The site on this peptidylprolyl isomerase poses a problem of mixed chemistry: a hydrophobic, largely aromatic pocket is bordered by charged side chains and loops with exposed backbone. A binder has to cover the greasy surface while leaving the polar groups with partners or with water. The starting design is a helical minibinder of 67 residues that faces the site mainly with its second helix. All structures here are predictions, and each effect on binding is estimated from those models, never measured.

Target sequence: MATELKKEIIKEGNKTDKPQNGDTVTMEYTGWLFEEGEEKNRGKQFDSSVGRGDFETKIGVGRVIQGWDQGVPTMTLGERAVLTIPGKMAYGDRGFPGLIPPNATLIFEVELKGINNKRA

Starting binder: EREAVRRLVDEVARRLERQGLSLQELRMAFFRIERLLVERGVPDELIEEAAERYLRFYERVKRRREQ

Predicted complex (target, then binder):
């Protein structure tokens, strides 16, 4: 059970180019429900961009969950990381009915492939 | 009030579908609407109905993108 946003880098990026608020980021990601006791604490996979093309969004402006808006700007171009996101920074006490339980901690493996027109 | 919430969900879903948003952006869009409904004092029963209605739209989009 996570009480705060955590990031573990699994592949270093370029260490210089970070997204700023309002930038368009191009991401690859997979998301699981956190489940202690499962391999790498990864329970049910609820979403993934793999096989559908990379995900583009403005970051830092509330278009994605708070854990992304706070976590992704700490990444550098080309970085791959695991974000462990507590429920309060995700979908909160209501969750997303039928998909994400109330107060669910989420695990995202993410890769920052682009910032605006720059590519890794 | 029930009819107004239902119409809001349908209108939002229609607009979001035209924008081609990702599944993550669709989940966040409803999360923001739900928070607004809570702020306005909408009864929880109606919010749950809105969520169920939006979930059907979300699942339709997800199914299309997986095939």
């Amino acid at each position: 059970m996570a009480t705060e946003l955590k990031k573990e880098i699994i592949k270093e990026g370029n260490k210089t180019d970070k997204p700023q608020n309002g930038d368009t980021v191009t991401m690859e990601y997979t998301g699981w429900l956190f489940e202690e006791g499962e391999e790498k604490n990864r329970g049910k996979q609820f979403d993934s961009s793999v096989g559908r093309g990379d995900f583009e969004t403005k970051i830092g402006v509330g278009r994605v969950i708070q854990g992304w808006d706070q976590g992704v700007p700490t990444m550098t171009l080309g970085e791959r990381a695991v974000l462990t996101i507590p429920g309060k920074m995700a979908y909160g006490d209501r969750g997303f009915p039928g998909l994400i339980p109330p107060n669910a901690t989420l695990i995202f493996e993410v890769e920052l492939k682009g910032i605006n027109n720059k590519r890794a | 009030e029930r009819e107004a919430v239902r119409r809001l969900v349908d209108e939002v879903a229609r607009r979001l579908e035209r924008q081609g948003l990702s599944l993550q952006e669709l989940r966040m869009a409803f999360f923001r609407i739900e928070r607004l409904l809570v702020e306005r004092g909408v009864p929880d029963e109606l919010i749950e109905e809105a969520a169920e209605r939006y979930l059907r739209f979300y699942e339709r989009v997800k199914r299309r993108r997986e095939q």

Each trial is compared with the baseline, the best design up to that point.

## Trial 1: position 27

The first swap puts asparagine in place of the binder's Arg27, which forms a salt bridge with the target's Asp47, hydrogen-bonds to Tyr91 and lies against Phe96 and Leu99. The change is computed to be unfavorable, and the baseline stands. No reliable binding mode emerges, probably because a short, neutral amide replaces neither the arginine's reach nor its charge.

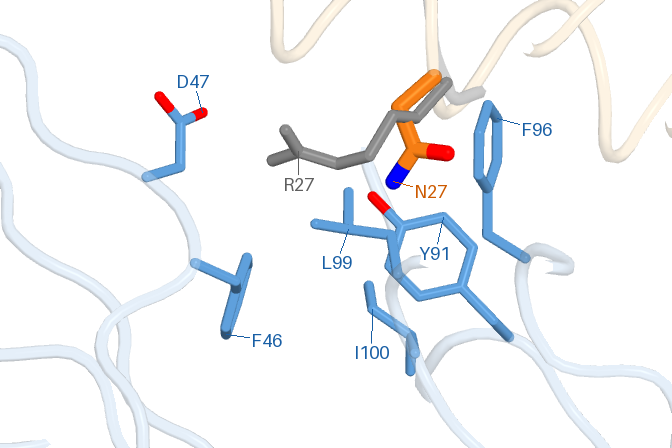
Asn27 (orange) in place of arginine (gray), overlaid on the earlier pose, with target residues in blue, including Asp47, Tyr91 and Phe96. Here and below, any dashes link polar atoms that lie close in one sampled model; some don't hold up in repeat predictions, and the text doesn't count them.

## Trial 2: position 28

Isoleucine goes in place of the binder's Met28, which rests on the target loop at Arg63, Val64 and Ile65. The computed effect is neutral, so methionine stays. Isoleucine meets the same residues, suggesting that this spot has no special need for methionine's shape.

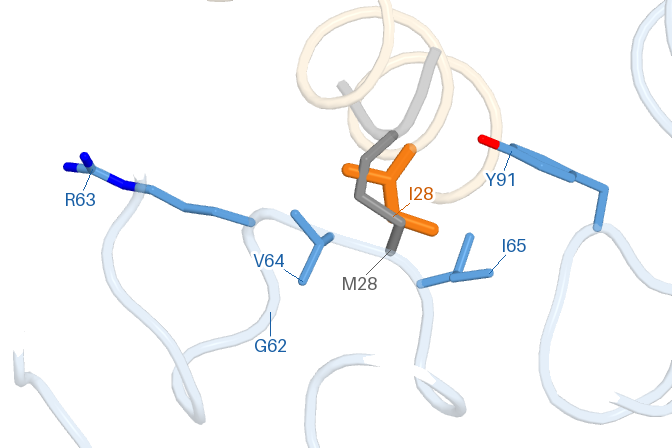
Ile28 in place of methionine, beside the target's Arg63, Val64 and Ile65.

## Trial 3: position 34

Here lysine stands in place of the binder's Glu34, a neighbor of the target's Arg94. This is computed to be unfavorable and is dropped. The model cannot place the binder with confidence; setting a positive charge beside an arginine is the likely trouble.

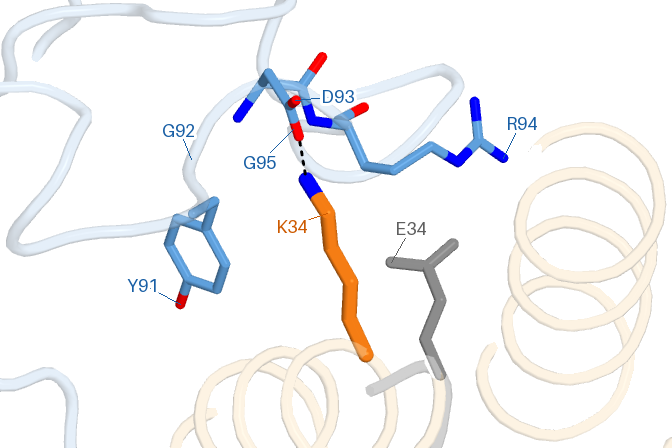
Lys34 in place of glutamate, near the target's Tyr91 and Arg94.

## Trial 4: position 24

The binder's Gln24 points into the pocket, touching the target's Phe55, Val64 and Trp68. Methionine in place of Gln24 is computed to be favorable and enters the baseline. It keeps those contacts and also reaches the target's Tyr29 and Phe108. A flexible, nonpolar chain probably suits this aromatic lining better than an amide, which must shed water to enter.

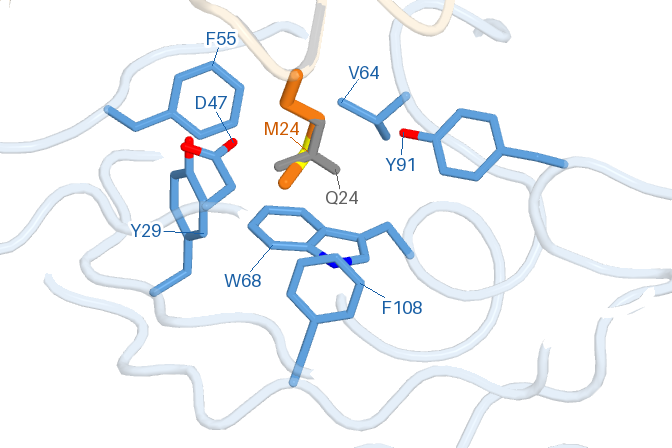
Met24 in place of glutamine, among the target's Tyr29, Phe55, Val64, Trp68 and Phe108.

## Trial 5: position 31

Next comes tyrosine in place of the binder's Phe31, whose ring leans on the target's Tyr91. The swap is computed to make little difference and is not kept. The ring contact persists, and the added hydroxyl finds no evident partner.

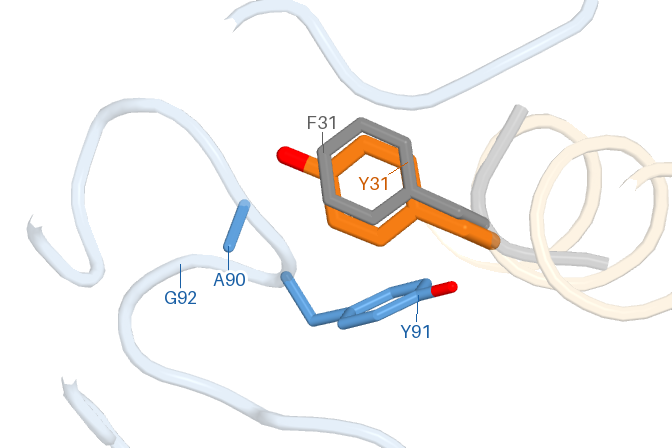
Tyr31 in place of phenylalanine, beside the target's Ala90, Tyr91 and Gly92.

## Trial 6: position 40

Alanine is tried in place of Arg40, a residue of the binder's second helix with no consistent target contact. The computed result is essentially unchanged, and arginine remains. Alanine also stays clear of the target, as expected for a position outside the interface.

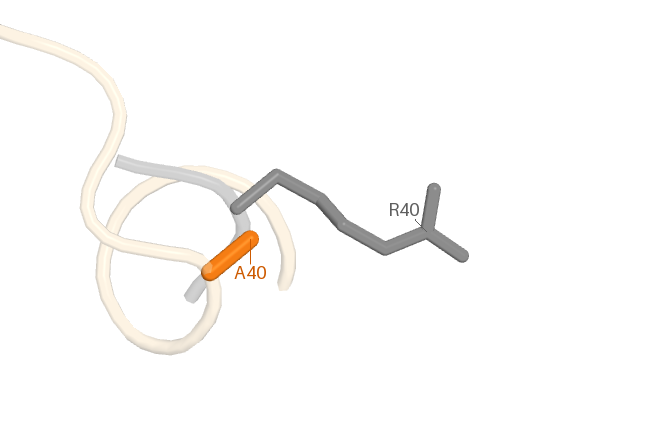
Ala40 in place of arginine, with no target residue close enough to draw.

## Trial 7: position 25

The binder's Glu25 lies against the target's Phe55 and hydrogen-bonds to Thr57. With leucine in place of Glu25, the outcome is computed to be unfavorable, so the baseline is unchanged. The predicted docking becomes uncertain. Leucine could cover a ring, but it cannot supply the hydrogen bond, which may matter more.

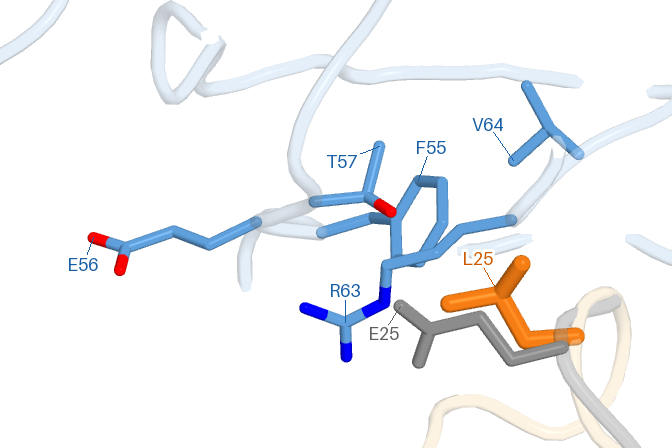
Leu25 in place of glutamate, overlaid on the earlier pose, near the target's Phe55, Thr57 and Arg63.

## Trial 8: position 27

This trial puts phenylalanine in place of the binder's Arg27, which bonds to the target's Asp47 and Tyr91 and is flanked by Phe46 and Phe96. It is computed to be unfavorable, and arginine is retained. The ring nestles among the target's Phe46, Tyr91, Phe96, Leu99 and Ile100, and a backbone hydrogen bond reaches Tyr91. However, the salt bridge is gone, as is the bond from the binder's Glu25 to the target's Thr57. Hydrophobic contact apparently cannot make up for the charge pair.

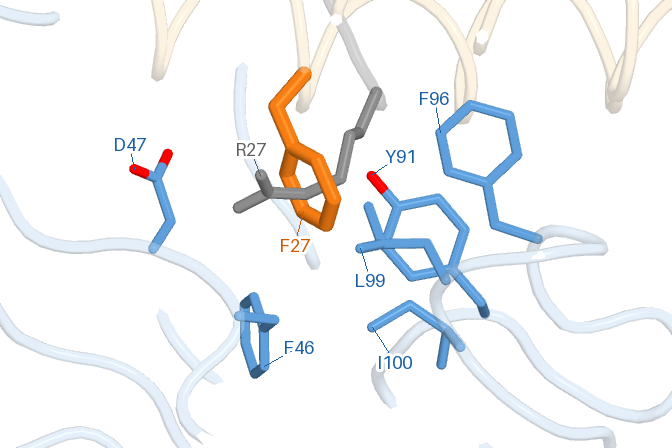
Phe27 in place of arginine, with the target's Phe46, Asp47, Tyr91, Phe96, Leu99 and Ile100.

## Trial 9: position 58

On the binder's third helix, glutamate goes in place of Tyr58, which covers the target's Phe96 and Leu99. The swap is computed to be unfavorable and is discarded. No dependable arrangement of the complex is found, plausibly because a carboxylate makes a poor cover for a hydrophobic loop.

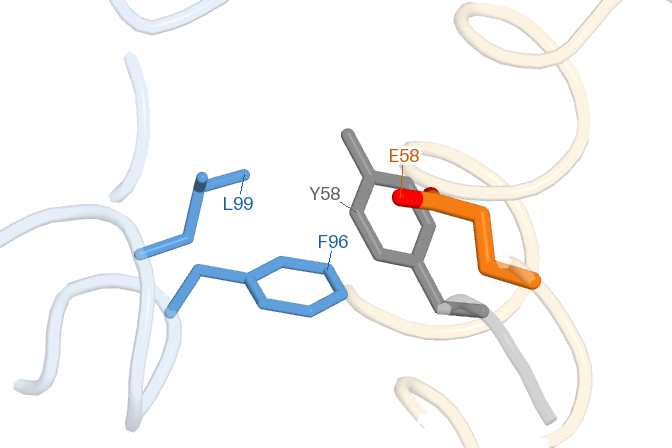
Glu58 in place of tyrosine, near the target's Phe96 and Leu99.

## Trial 10: position 54

Phenylalanine in place of the binder's Tyr54 removes the hydroxyl from a side chain that touches the target's Phe96. Computed to be favorable, it joins the baseline. Phe54 itself makes no lasting target contact, but the binder's Phe30 now meets the target's Pro97, and the binder's Glu25 meets the target's Arg63. The benefit may be indirect, through a small change in how the helices sit.

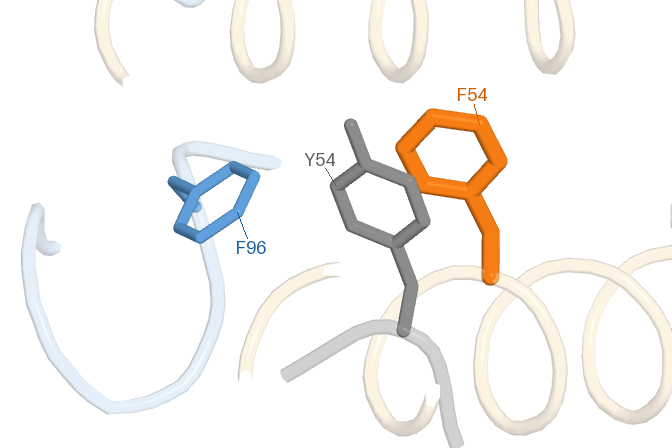
Phe54 in place of tyrosine, near the target's Phe96.

## Trial 11: position 58

Glutamate in place of the binder's Tyr58 is now tried on the updated baseline, where the tyrosine touches the target's Phe96. The effect is computed to be strongly unfavorable, and tyrosine stays. Again the binder finds no convincing placement, supporting the idea that this loop wants a nonpolar cover.

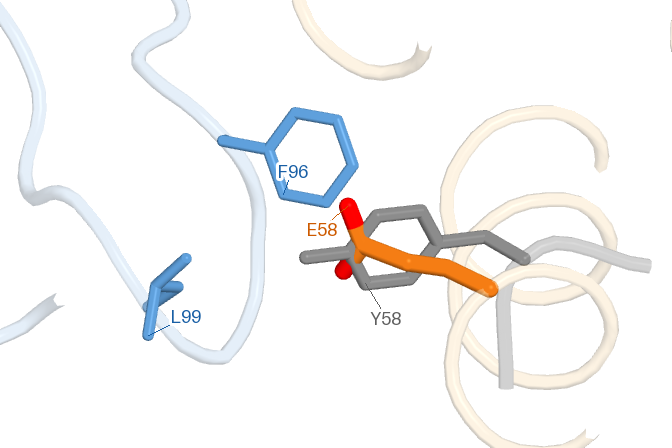
Glu58 in place of tyrosine, shown with the target's Phe96 and Leu99.

## Trial 12: position 25

Tyrosine goes in place of the binder's Glu25, which by now has a salt bridge with the target's Arg63 as well as its contacts with Phe55 and Thr57. This one is computed to be very unfavorable and is set aside. Tyr25 keeps only Phe55, and the binder's Met24 and Met28 lose touch with the target's Val64 and Arg63, respectively. As with leucine, the missing carboxylate is the probable cause.

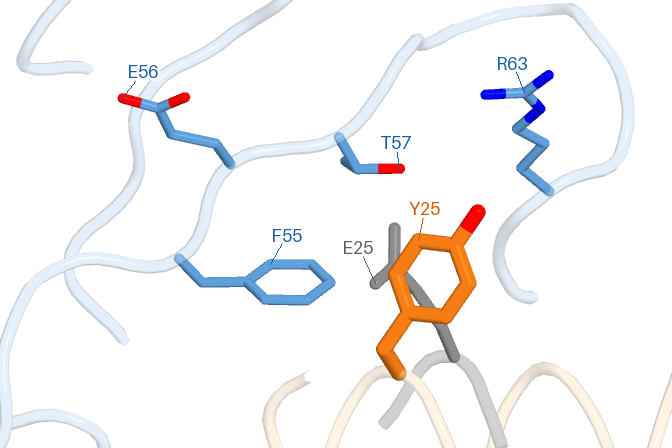
Tyr25 in place of glutamate, beside the target's Phe55, Thr57 and Arg63.

## Trial 13: position 22

The binder's Ser22 sits in the loop before the second helix, against the target's Phe55. Threonine in place of Ser22 is computed to be unfavorable, so serine remains. Phe55 is still touched, but contacts shift elsewhere: the third helix gains some, while the binder's Met24, Glu25 and Phe30 lose the target's Val64, Arg63 and Pro97, respectively. The extra methyl may nudge the second helix, though the contacts give no clear explanation.

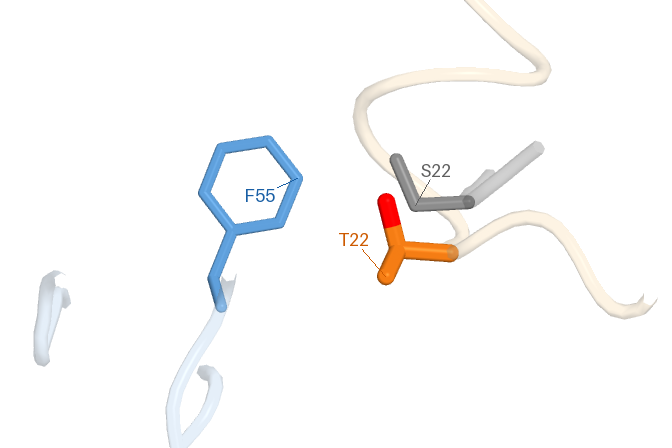
Thr22 in place of serine, next to the target's Phe55.

## Trial 14: position 28

Alanine in place of the binder's Met28 shortens a side chain spread over the target's Arg63, Val64 and Ile65. The trimming is computed to be favorable and is carried forward. Ala28 touches only Val64, while the binder's Glu48 gains a salt bridge with the target's Arg94. Since isoleucine was neutral, bulk here seems unnecessary, and a small, helix-favoring residue may let the binder settle better.

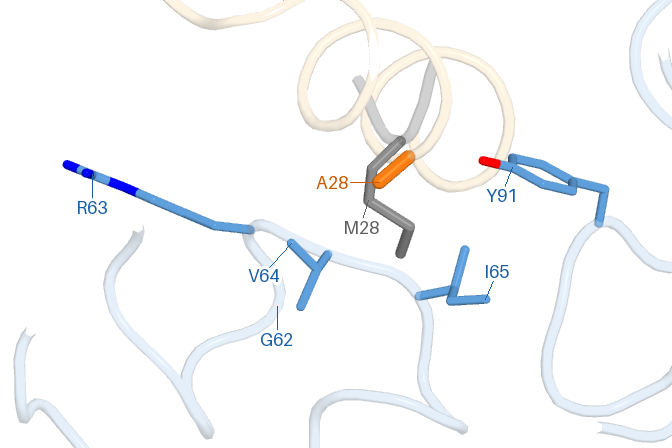
Ala28 in place of methionine, facing the target's Arg63, Val64 and Ile65.

## Trial 15: positions 31 and 47

The binder receives tyrosine in place of Phe31, which contacts the target's Tyr91, and leucine in place of Ile47, which just grazes the target's Arg94. Together they are computed to be favorable, and both enter the baseline. Each keeps its predecessor's contact, and the binder's Ala51 now meets Arg94. The contacts explain little, and neither swap can take the credit: Tyr31 alone was neutral, but on an earlier baseline.

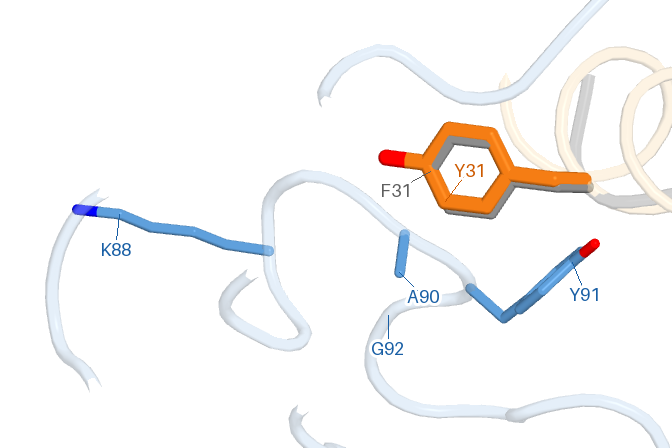
Tyr31 in place of phenylalanine, near the target's Lys88, Ala90 and Tyr91.

## Trial 16: position 25

Lysine is put in place of the binder's Glu25, which touches the target's Phe55 and Arg63 and hydrogen-bonds to Thr57. The charge reversal is computed to be strongly unfavorable and is not adopted. Lys25 lies along Phe55 and Thr57 and bonds to the backbone of the target's Glu56, but leaves Arg63. The binder's Arg65 also comes near the target's Arg52, a like charge. All the replacements tried at position 25 point to a preference for an acid.

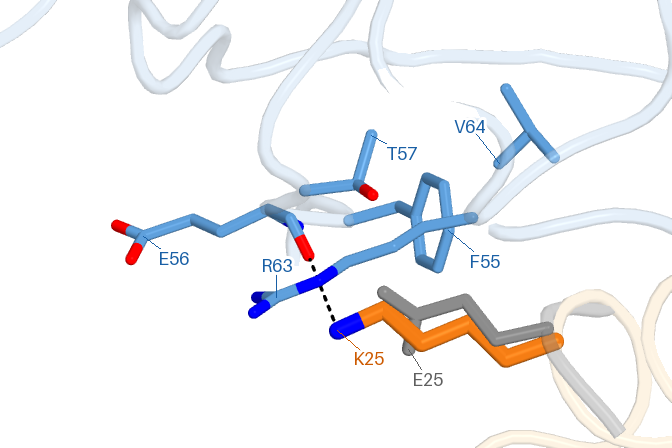
Lys25 in place of glutamate, with the target's Phe55, Glu56, Thr57 and Arg63.

## Trial 17: positions 24 and 32

Arginine goes in place of the binder's Met24, which contacts the target's Tyr29, Phe55, Trp68 and Phe108, and glutamine in place of the binder's Arg32, which hydrogen-bonds to the backbone of the target's Gly62. The pair is computed to be highly unfavorable, and neither is kept. Arg24 loses Trp68 and Phe108, Gln32 only brushes Gly62, and the binder's Arg27 loses its contact with the target's Asp47 and its bond to Tyr91. Both a charge in the pocket and the lost backbone bond could contribute; this trial cannot separate them.

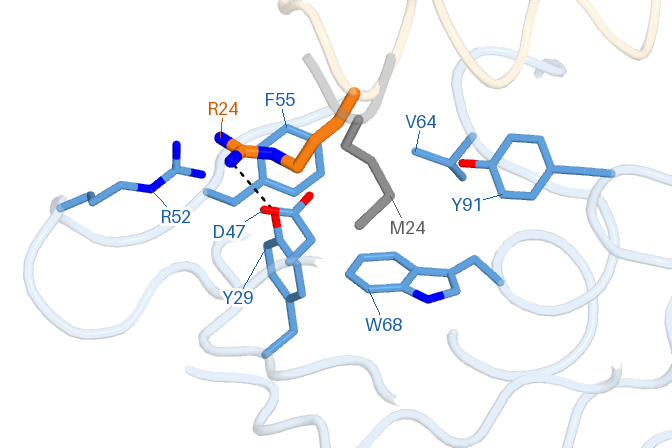
Arg24 in place of methionine, among the target's Tyr29, Phe55, Val64 and Trp68.

## Trial 18: position 24

Tryptophan in place of the binder's Met24 brings a large ring to the pocket where methionine meets the target's Tyr29, Phe55, Trp68 and Phe108. It is computed to be strongly unfavorable, so methionine stays. Trp24 keeps those neighbors and adds Val64 and Ile65. Yet the binder's Arg27 again loses its Asp47 contact and Tyr91 bond, and its Glu25 parts from the target's Arg63. The rigid indole probably fills the pocket at the cost of displacing the helix.

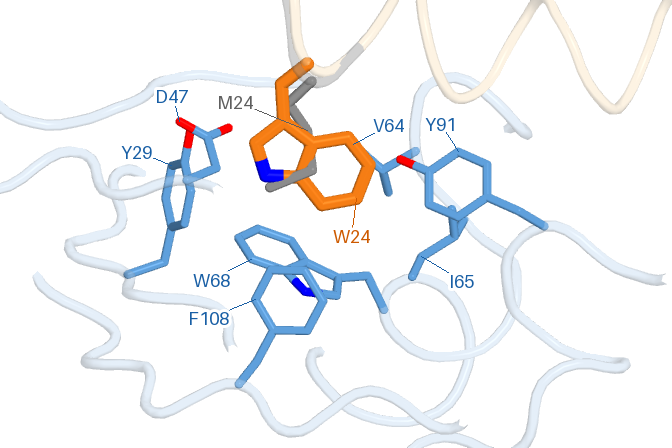
Trp24 in place of methionine, among the target's Tyr29, Val64, Ile65, Trp68 and Phe108.

## The resulting design

The best design overall is the one from trial 15, carrying Met24, Ala28, Tyr31, Leu47 and Phe54. It is computed to be far more favorable than the start, with a confidently predicted interface.

Final binder: EREAVRRLVDEVARRLERQGLSLMELRAAFYRIERLLVERGVPDELLEEAAERFLRFYERVKRRREQ

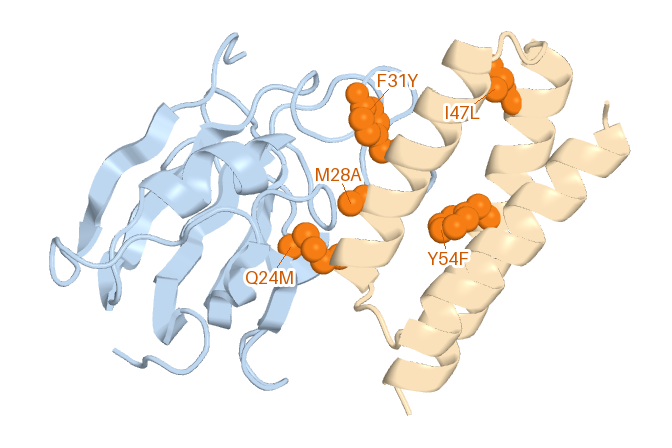
The final complex, with the target pale blue, the binder pale orange and side chains that differ from the start as orange spheres.

## What this target wants

The predictions favor a flexible, nonpolar side chain of moderate size, such as methionine, at binder position 24 in the aromatic pocket. Around it they favor complementary charges on the binder: Arg27 for the target's Asp47 and Tyr91, Glu25 for Thr57 and Arg63, and Glu34 for Arg94, which the binder's Glu48 also engages. The binder's Arg32 bonds to the target's Gly62 backbone, though its worth was never tested alone.

Elsewhere on the binder, the models prefer alanine at 28, serine over threonine at 22 and phenylalanine over tyrosine at 54. Either of those rings serves at 31, and Tyr58 covers the target's Phe96 alongside the binder's Phe30 and Leu55. The predictions argue against tryptophan in the pocket, lysine facing the rim's arginines, an acid against Phe96, and trading the polar anchors at 25 and 27 for hydrophobic contact.